Designing a minibinder for tRNA 2-selenouridine synthase

The target, from the gammaproteobacterial enzyme: MQERHTEQDYRALLIADTPIIDVRAPIEFEQGAMPAAINLPLMNNDERAAVGTCYKQQGSDAALALGHKLVAGEIRQQRMDAWRAACLQNPQGILCCARGGQRSHIVQRWLHEAGIDYPLVDGGYKALRQTAIQATIELAQKPIVLIGGCTGSGKRC

The starting binder, 67 residues long: MIYSESERRERSVLAIFRKVFASGSSSSARRERLEKIYKFLKSLFGDKVRLEDGIIYLGDKPLIEVR

Predicted complex (target, then binder):
């Protein structure tokens, strides 16, 4: 049911270039996102800011309630339609939020209620980002040159 | 085995960037993918990442080239 991802699981997601439905706010996505990700936010920037303020002032229960009030009715249906379409187009894909917190679980639950079982990244974007950092550092330490063309052997290249 | 470890490491990183070098891709599709990879790496490493003449660098080390 709730299985934790290992470092090897994160690497497998990167190796497969797994399609990612990133449910973070647009400002978070713009600051950094996996190349295979599309941004279908649970909350837009204003909604995220309002919920964040509510959390600071009134605590997590009030913030959760406000989030459900803001993302309701027609707004929820429109976002649900976009998530459903993306999941159907990408059956091997995965949901992702910042740290695998409430936002991806809420979207996963709503999709499940609509008949779509879709996995989520346990550690969110942060875990994928940290894995990508390590993998890139490892590549940069090897003498592997990914450059086209000739280096000179008497031939014109 | 050493070459087995190297092979696993190469597959991990190369898979992240493989679509830039996919056979049959249009030049606009390759440029778009390269830009997404550059933006992602820039978000990870900041000023250490450069894109010059179709090559992405980490420091002085070339990582990715568009053909």
């Amino acid at each position: 049911m709730q299985e934790r991802h290992t470092e090897q699981d994160y690497r497998a997601l990167l190796i497969a270039d797994t399609p990612i439905i990133d449910v973070r706010a647009p400002i978070e996505f713009e600051q950094g996102a996996m190349p295979a990700a599309i941004n279908l936010p649970l909350m837009n920037n204003d909604e995220r800011a309002a919920v964040g303020t509510c959390y600071k002032q009134q605590g997590s229960d009030a913030a959760l309630a406000l989030g459900h009030k803001l993302v309701a009715g027609e707004i929820r249906q429109q976002r649900m339609d976009a998530w459903r379409a993306a999941c159907l187009q990408n059956p091997q894909g995965i949901l992702c939020c910042a740290r695998g917190g409430q936002r991806s679980h809420i979207v996963q639950r709503w999709l499940h209620e609509a008949g779509i079982d879709y996995p989520l990244v346990d550690g969110g974007y942060k875990a994928l980002r940290q894995t990508a950092i390590q993998a890139t550092i490892e590549l940069a330490q090897k003498p592997i040159v990914l450059i086209g063309g000739c280096t000179g052997s008497g031939k014109r290249c | 085995m050493i070459y087995s470890e190297s092979e696993r490491r190469e597959r991990s990183v190369l898979a992240i960037f493989r679509k830039v070098f996919a056979s049959g891709s249009s030049s606009s599709a390759r440029r778009e993918r390269l830009e997404k990879i550059y933006k992602f790496l820039k978000s990870l490493f900041g000023d250490k990442v450069r894109l010059e003449d179709g090559i992405i660098y980490l420091g002085d080390k070339p990582l990715i080239e568009v053909r």

The site combines target residues Leu14 to Asp17, the loop around Pro35, a helix spanning Tyr125 to Ala140, and a strand at Val145 to Ile147. Every structure and binding outcome here comes from computation rather than experiment. Below, residues belong to the binder unless marked as the target's, and the parent sequence is the best design so far.

Mutant 1. Problem: Val13, in the first helix, rests against target Leu139. What does Val13 to Ser do? Solution: The mutant ranks higher and becomes the parent sequence. Serine only grazes target Ala135, Glu138 and Leu139, so the contacts do not explain the gain.

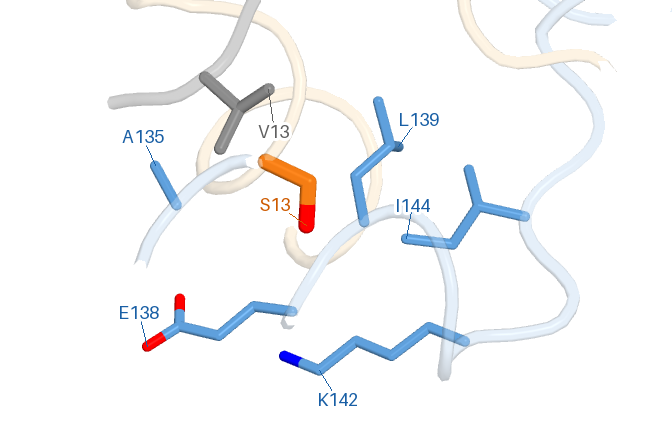
Val13 to Ser, with the old side chain gray, the new one orange, and target residues including Ala135, Glu138 and Leu139 blue. Only one of the repeated predictions is pictured each time, with dashes for its possible hydrogen bonds; the discussion ignores those that don't recur across predictions.

Mutant 2. Problem: Phe40, in the third helix, nestles among target Ala33, Met34, Pro35, Tyr125 and Ala132, while Leu63, in the third strand, meets target Leu139 and Ala140. How does Phe40 to Leu with Leu63 to Glu fare? Solution: It ranks far worse and is dropped. No reliable binding arrangement emerges. Losing the ring or putting a charge on a nonpolar patch could each be responsible.

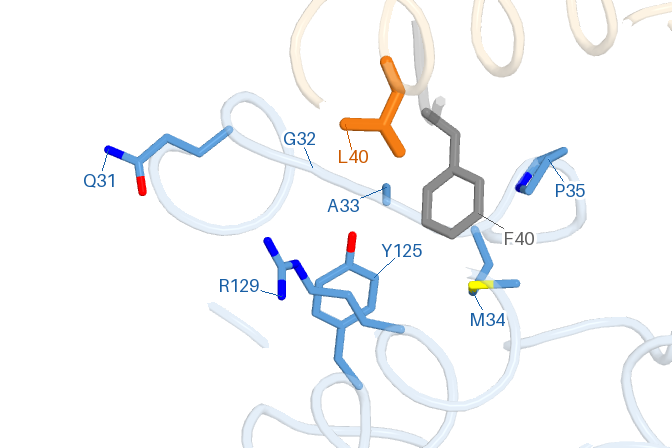
Phe40 to Leu near target Met34, Pro35 and Tyr125.

Mutant 3. Problem: Phe45, in the third helix, covers target Ile133, Thr136 and Ile137. Does Phe45 to Tyr matter? Solution: The ranking is about the same, and Phe45 stays. Tyrosine hydrogen-bonds to target Thr136 but leaves both isoleucines, perhaps an even trade.

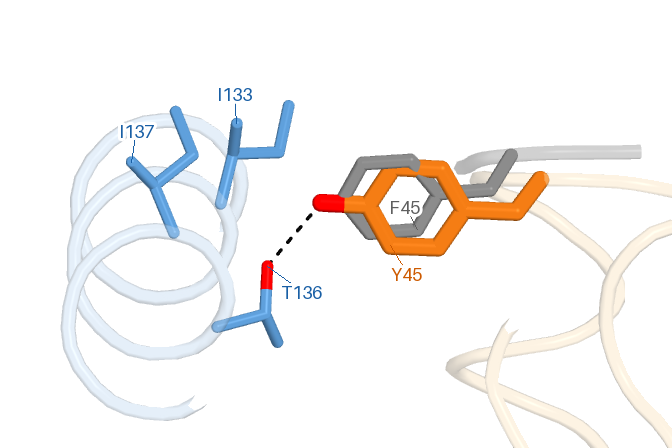
Phe45 to Tyr beside target Ile133, Thr136 and Ile137.

Mutant 4. Problem: Val20, in the second helix, just reaches target Asp17. What about Val20 to Tyr? Solution: The modelled interaction gets stronger, and the substitution is kept. The binder shifts, and the ring lies against target Leu14, Asp17, Met34 and Pro35, probably filling space that valine cannot.

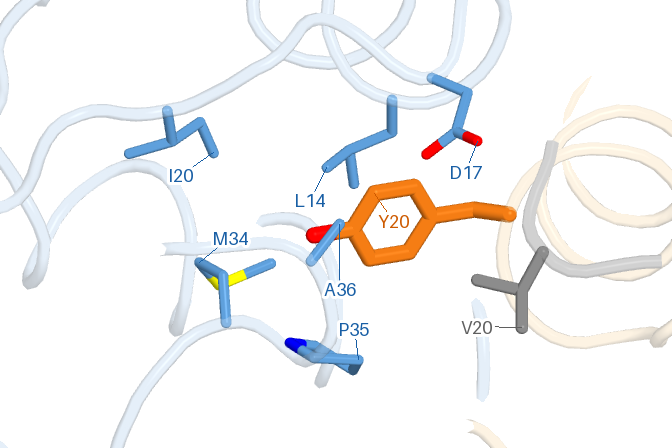
Val20 to Tyr among target Leu14, Asp17, Met34 and Pro35.

Mutant 5. Problem: Two loop residues, Phe17 and Arg67, respectively contact target Ala135, Thr136 and Leu139 and brush target Gly148 to Cys150. What follows from Phe17 to Trp plus Arg67 to Trp? Solution: This is a far poorer predicted binder, and neither is kept. Trp17 hydrogen-bonds to target Thr136, and Trp67 lies on target Leu146 and Ile147. These plausible contacts leave the drop unexplained, though Ile16 and Tyr20 lose some packing.

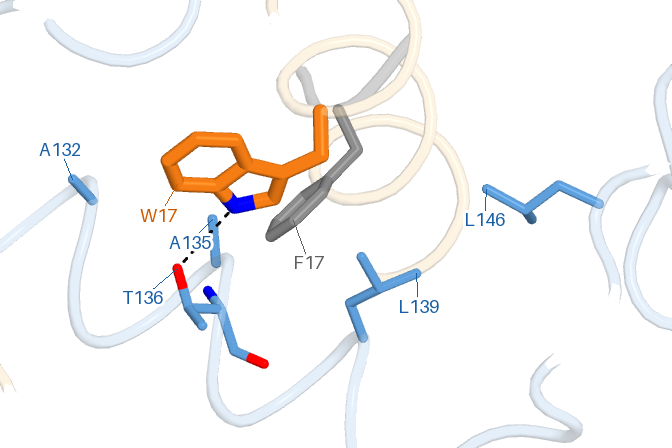
Phe17 to Trp near target Ala135, Thr136 and Leu139.

Mutant 6. Problem: Phe17 sits on the target helix, and Arg33, in the third helix, forms a salt bridge with target Asp17. How does Phe17 to Leu with Arg33 to Gln compare? Solution: It ranks far lower and is discarded. Leu17 holds only target Leu139, the salt bridge disappears, and Tyr20 loses contacts as the binder moves. Either substitution could be to blame.

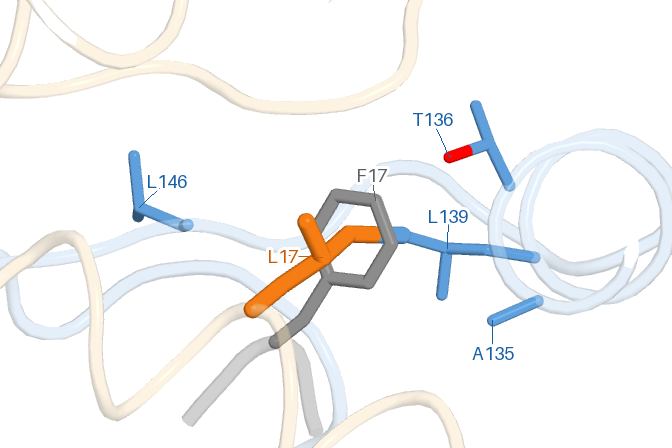
Phe17 to Leu near target Ala135, Thr136 and Leu139.

Mutant 7. Problem: Ser12, in the first helix, skims target Arg11. What does Ser12 to Gly bring? Solution: The mutant ranks worse, so the parent sequence stands. Glycine grazes target Arg11 and Ile15. Binder Arg9 now lies near target Arg11, and repulsion between them may contribute.

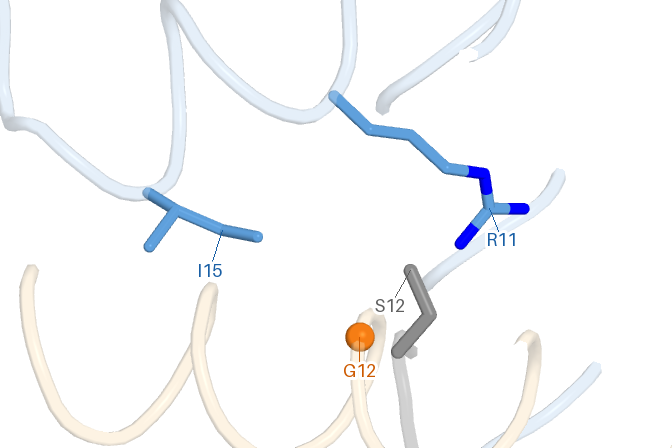
Ser12 to Gly beside target Arg11 and Ile15.

Mutant 8. Problem: Arg33 pairs with target Asp17. What is the effect of Arg33 to Tyr? Solution: The modelled interaction gets weaker, and arginine stays. The binder shifts and tyrosine finds no lasting partner, suggesting that the charge pair is useful in this parent sequence.

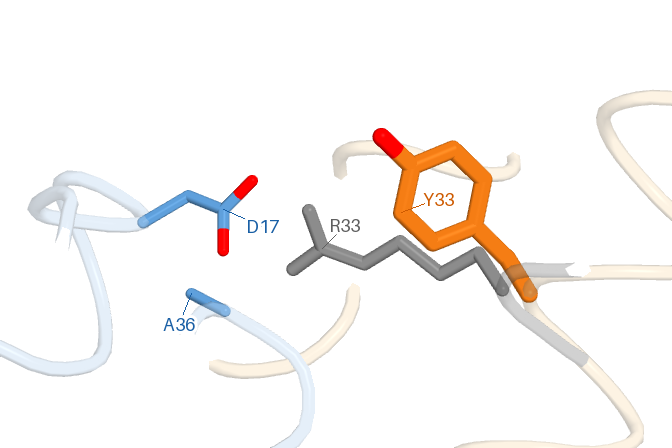
Arg33 to Tyr with target Asp17 and Ala36.

Mutant 9. Problem: Leu41, in the third helix, lightly contacts target Thr136. How does Leu41 to Arg fare? Solution: It ranks far lower and is set aside. Arginine makes the same faint contact, but the binder moves and Phe17 leaves target Ala135 and Thr136. A long, charged side chain may disturb the nonpolar packing nearby.

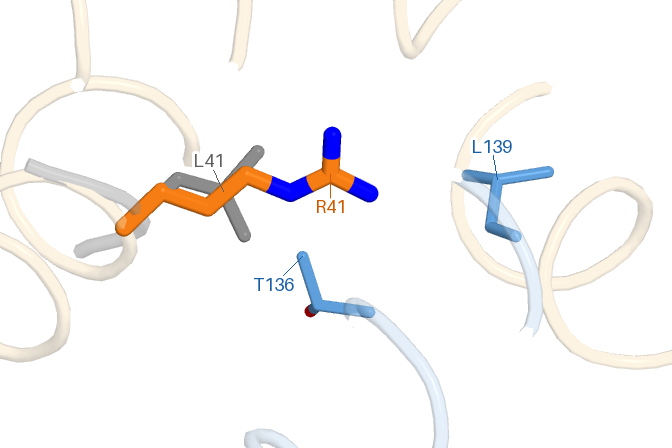
Leu41 to Arg near target Thr136 and Leu139.

Mutant 10. Problem: Phe21, in the second helix, brushes target Pro35 and Ala132. What happens with Phe21 to Ile? Solution: The result is a better predicted binder and the new parent sequence. Isoleucine has no consistent target contact, so the benefit is probably indirect. The binder resettles, bringing its Leu14 onto target Ala135 and Leu139, and its Ile16 onto target Ala132.

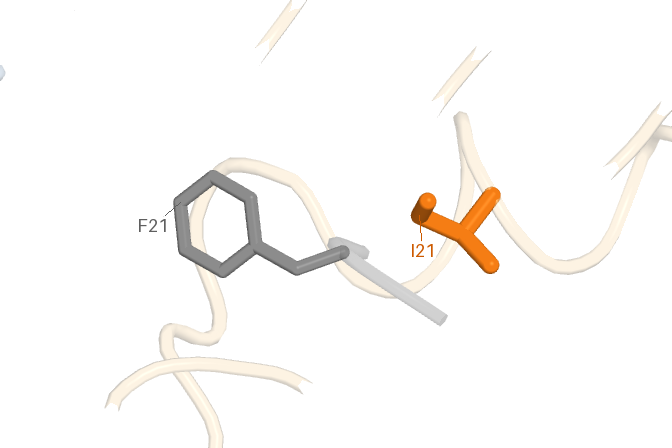
Phe21 to Ile, with no target residue close enough to draw.

Mutant 11. Problem: Lys19, in the second helix, lies along target Ala16 and Asp17, hydrogen-bonding to the alanine's backbone, while Phe40 sits between the target's Pro35 loop and helix. What of Lys19 to Leu with Phe40 to Tyr? Solution: The pair ranks far worse and is dropped. The binder cannot be placed with confidence. Leucine's side chain cannot hydrogen-bond, and the added hydroxyl may crowd a nonpolar pocket, but the two effects cannot be separated.

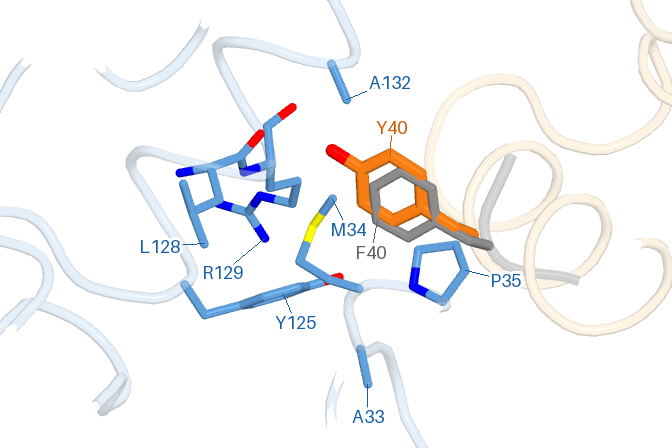
Phe40 to Tyr among target Met34, Pro35, Tyr125 and Ala132.

Mutant 12. Problem: In the third helix, Leu44 meets target Arg129 and Ile133, and Phe45 covers target Ile133, Thr136 and Ile137. What do Leu44 to Val and Phe45 to Val do together? Solution: The modelled interaction gets much weaker, and both are rejected. Val44 keeps its partners, but Val45 loses touch as the binder shifts. The missing ring is a plausible cause, though valine is also a poor helix former at either position.

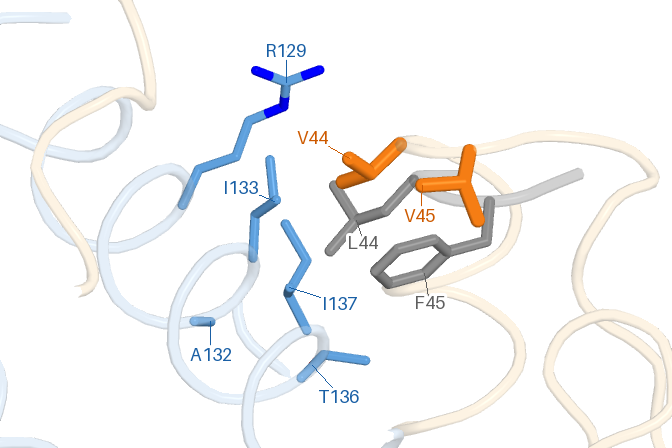
Leu44 to Val and Phe45 to Val facing target Arg129, Ile133, Thr136 and Ile137.

Mutant 13. Problem: Loop residue Ile16 bridges target Leu14, Ala132 and Ala135. Where does Ile16 to Thr rank? Solution: Far lower, so isoleucine remains. Threonine touches target Leu14 and Ile15 but neither alanine, and the shifted binder loses Lys19's hydrogen bond. A smaller, polar side chain seems unable to span this hydrophobic gap.

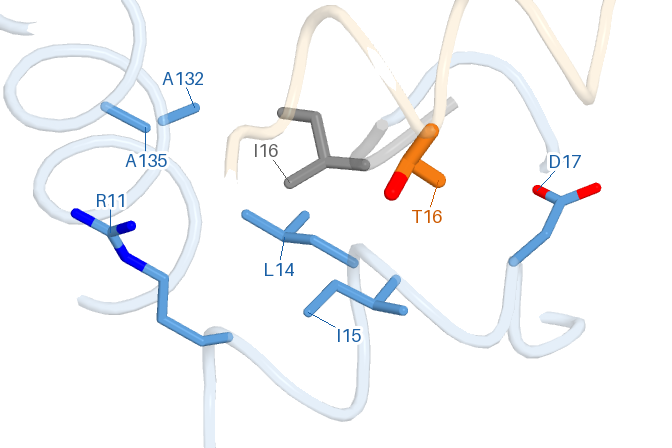
Ile16 to Thr among target Leu14, Ile15, Ala132 and Ala135.

Mutant 14. Problem: Loop residue Ser4 grazes target Ile147. Tyr20 now lies against target Asp17, Pro35 and Ala36, hydrogen-bonding to the proline's backbone. How does Ser4 to Asn with Tyr20 to Thr compare? Solution: It is a poorer predicted binder and is not kept. Asn4 has no stable partner, while Thr20 contacts only target Asp17, with a hydrogen bond. Losing tyrosine's reach may matter, though this pair does not isolate it.

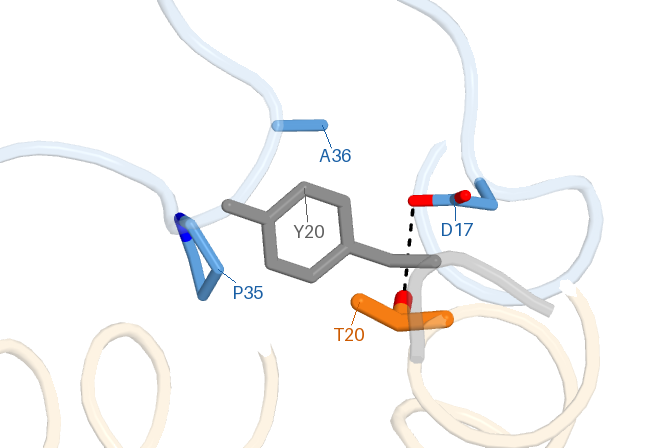
Tyr20 to Thr beside target Asp17, Pro35 and Ala36.

Mutant 15. Problem: Tyr20 both rests on and hydrogen-bonds to target Pro35. What does Tyr20 to Phe change? Solution: The mutant ranks far worse, and tyrosine stays. The ring still meets target Pro35 and Ala36, but the hydrogen bond and the contact with target Asp17 are gone. The hydroxyl probably anchors this part of the interface.

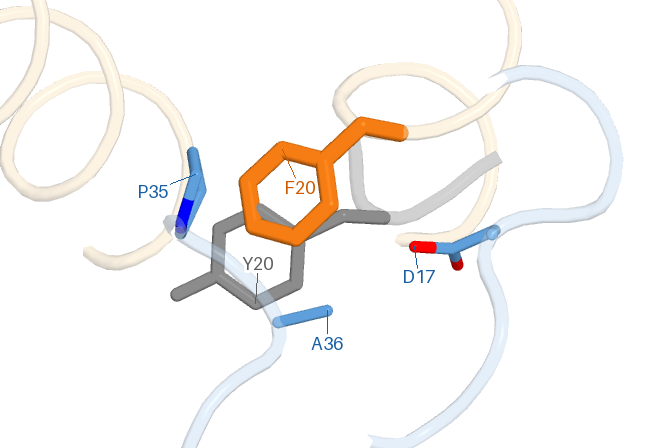
Tyr20 to Phe beside target Asp17, Pro35 and Ala36.

Mutant 16. Problem: Ser12 now skims target Leu139, and Ile37, in the third helix, leans on target Pro35. What comes of Ser12 to Gly with Ile37 to Val? Solution: The pair ranks higher, and both carry forward. Gly12 grazes target Val145, and Val37 keeps target Pro35. The binder shifts, so that Arg18 reaches target Val145, Ile64 meets target Leu139, and Arg67 forms a backbone hydrogen bond with target Ile147. These contacts may explain the gain. Glycine alone ranks worse in an earlier parent sequence, but neither substitution is isolated in this one.

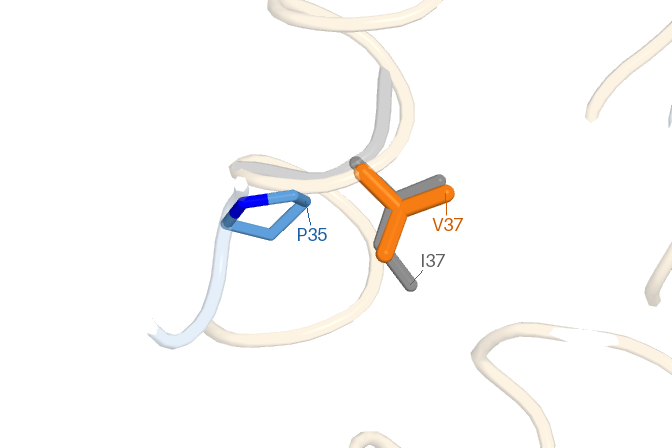
Ile37 to Val against target Pro35.

Mutant 17. Problem: Ser4 now has no lasting target contact. What does Ser4 to Ile do? Solution: The modelled interaction gets weaker, so serine stays. Isoleucine reaches target Ile147, but Arg18 and Ile21 come off the target strand as the binder moves. The new contact may cost more than it adds.

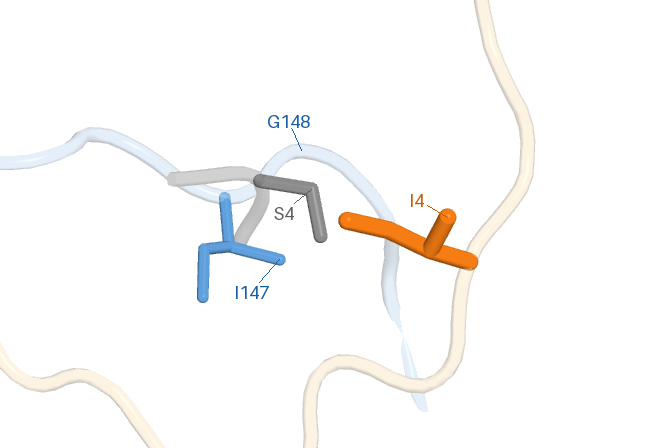
Ser4 to Ile near target Ile147 and Gly148.

The best design is mutant 16, a far better predicted binder than the start, with a confidently modelled interface. It carries Ser12 to Gly, Val13 to Ser, Val20 to Tyr, Phe21 to Ile and Ile37 to Val.

Its sequence: MIYSESERRERGSLAIFRKYIASGSSSSARRERLEKVYKFLKSLFGDKVRLEDGIIYLGDKPLIEVR

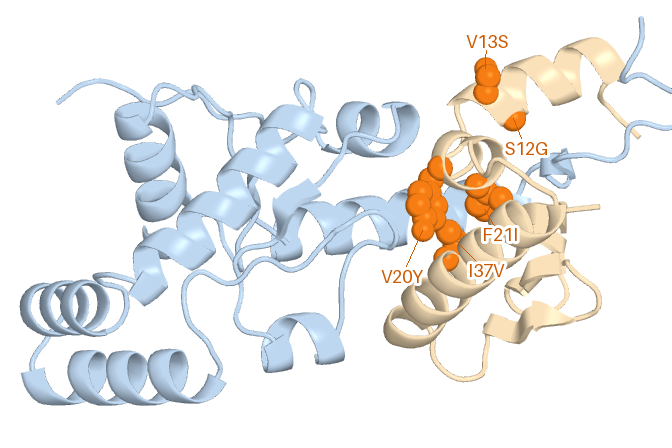
The final complex, with the target pale blue, the binder pale orange, and side chains that differ from the start as orange spheres.

For this target, the predictions favor a hydrophobic center: Phe40 between the target's Pro35 loop and helix, Leu41, Leu44 and an aromatic residue at 45 along that helix, and Ile16 bridging to target Leu14. Beside it, they favor Tyr20, whose hydroxyl reaches the target backbone, as does the side chain of Lys19. In the final model, Leu63, Glu65 and Arg67 add backbone hydrogen bonds to the target strand.

Smaller residues are favored at 13 and 21, and at 12 and 37 as a pair, possibly because they let the binder settle. The predictions argue against a charge at 41, a small polar residue at 16, removing the hydroxyl at 20, replacing Arg33 with tyrosine, or shrinking 44 and 45 together. Changing Phe40 also looks risky, although it is only tested alongside other substitutions.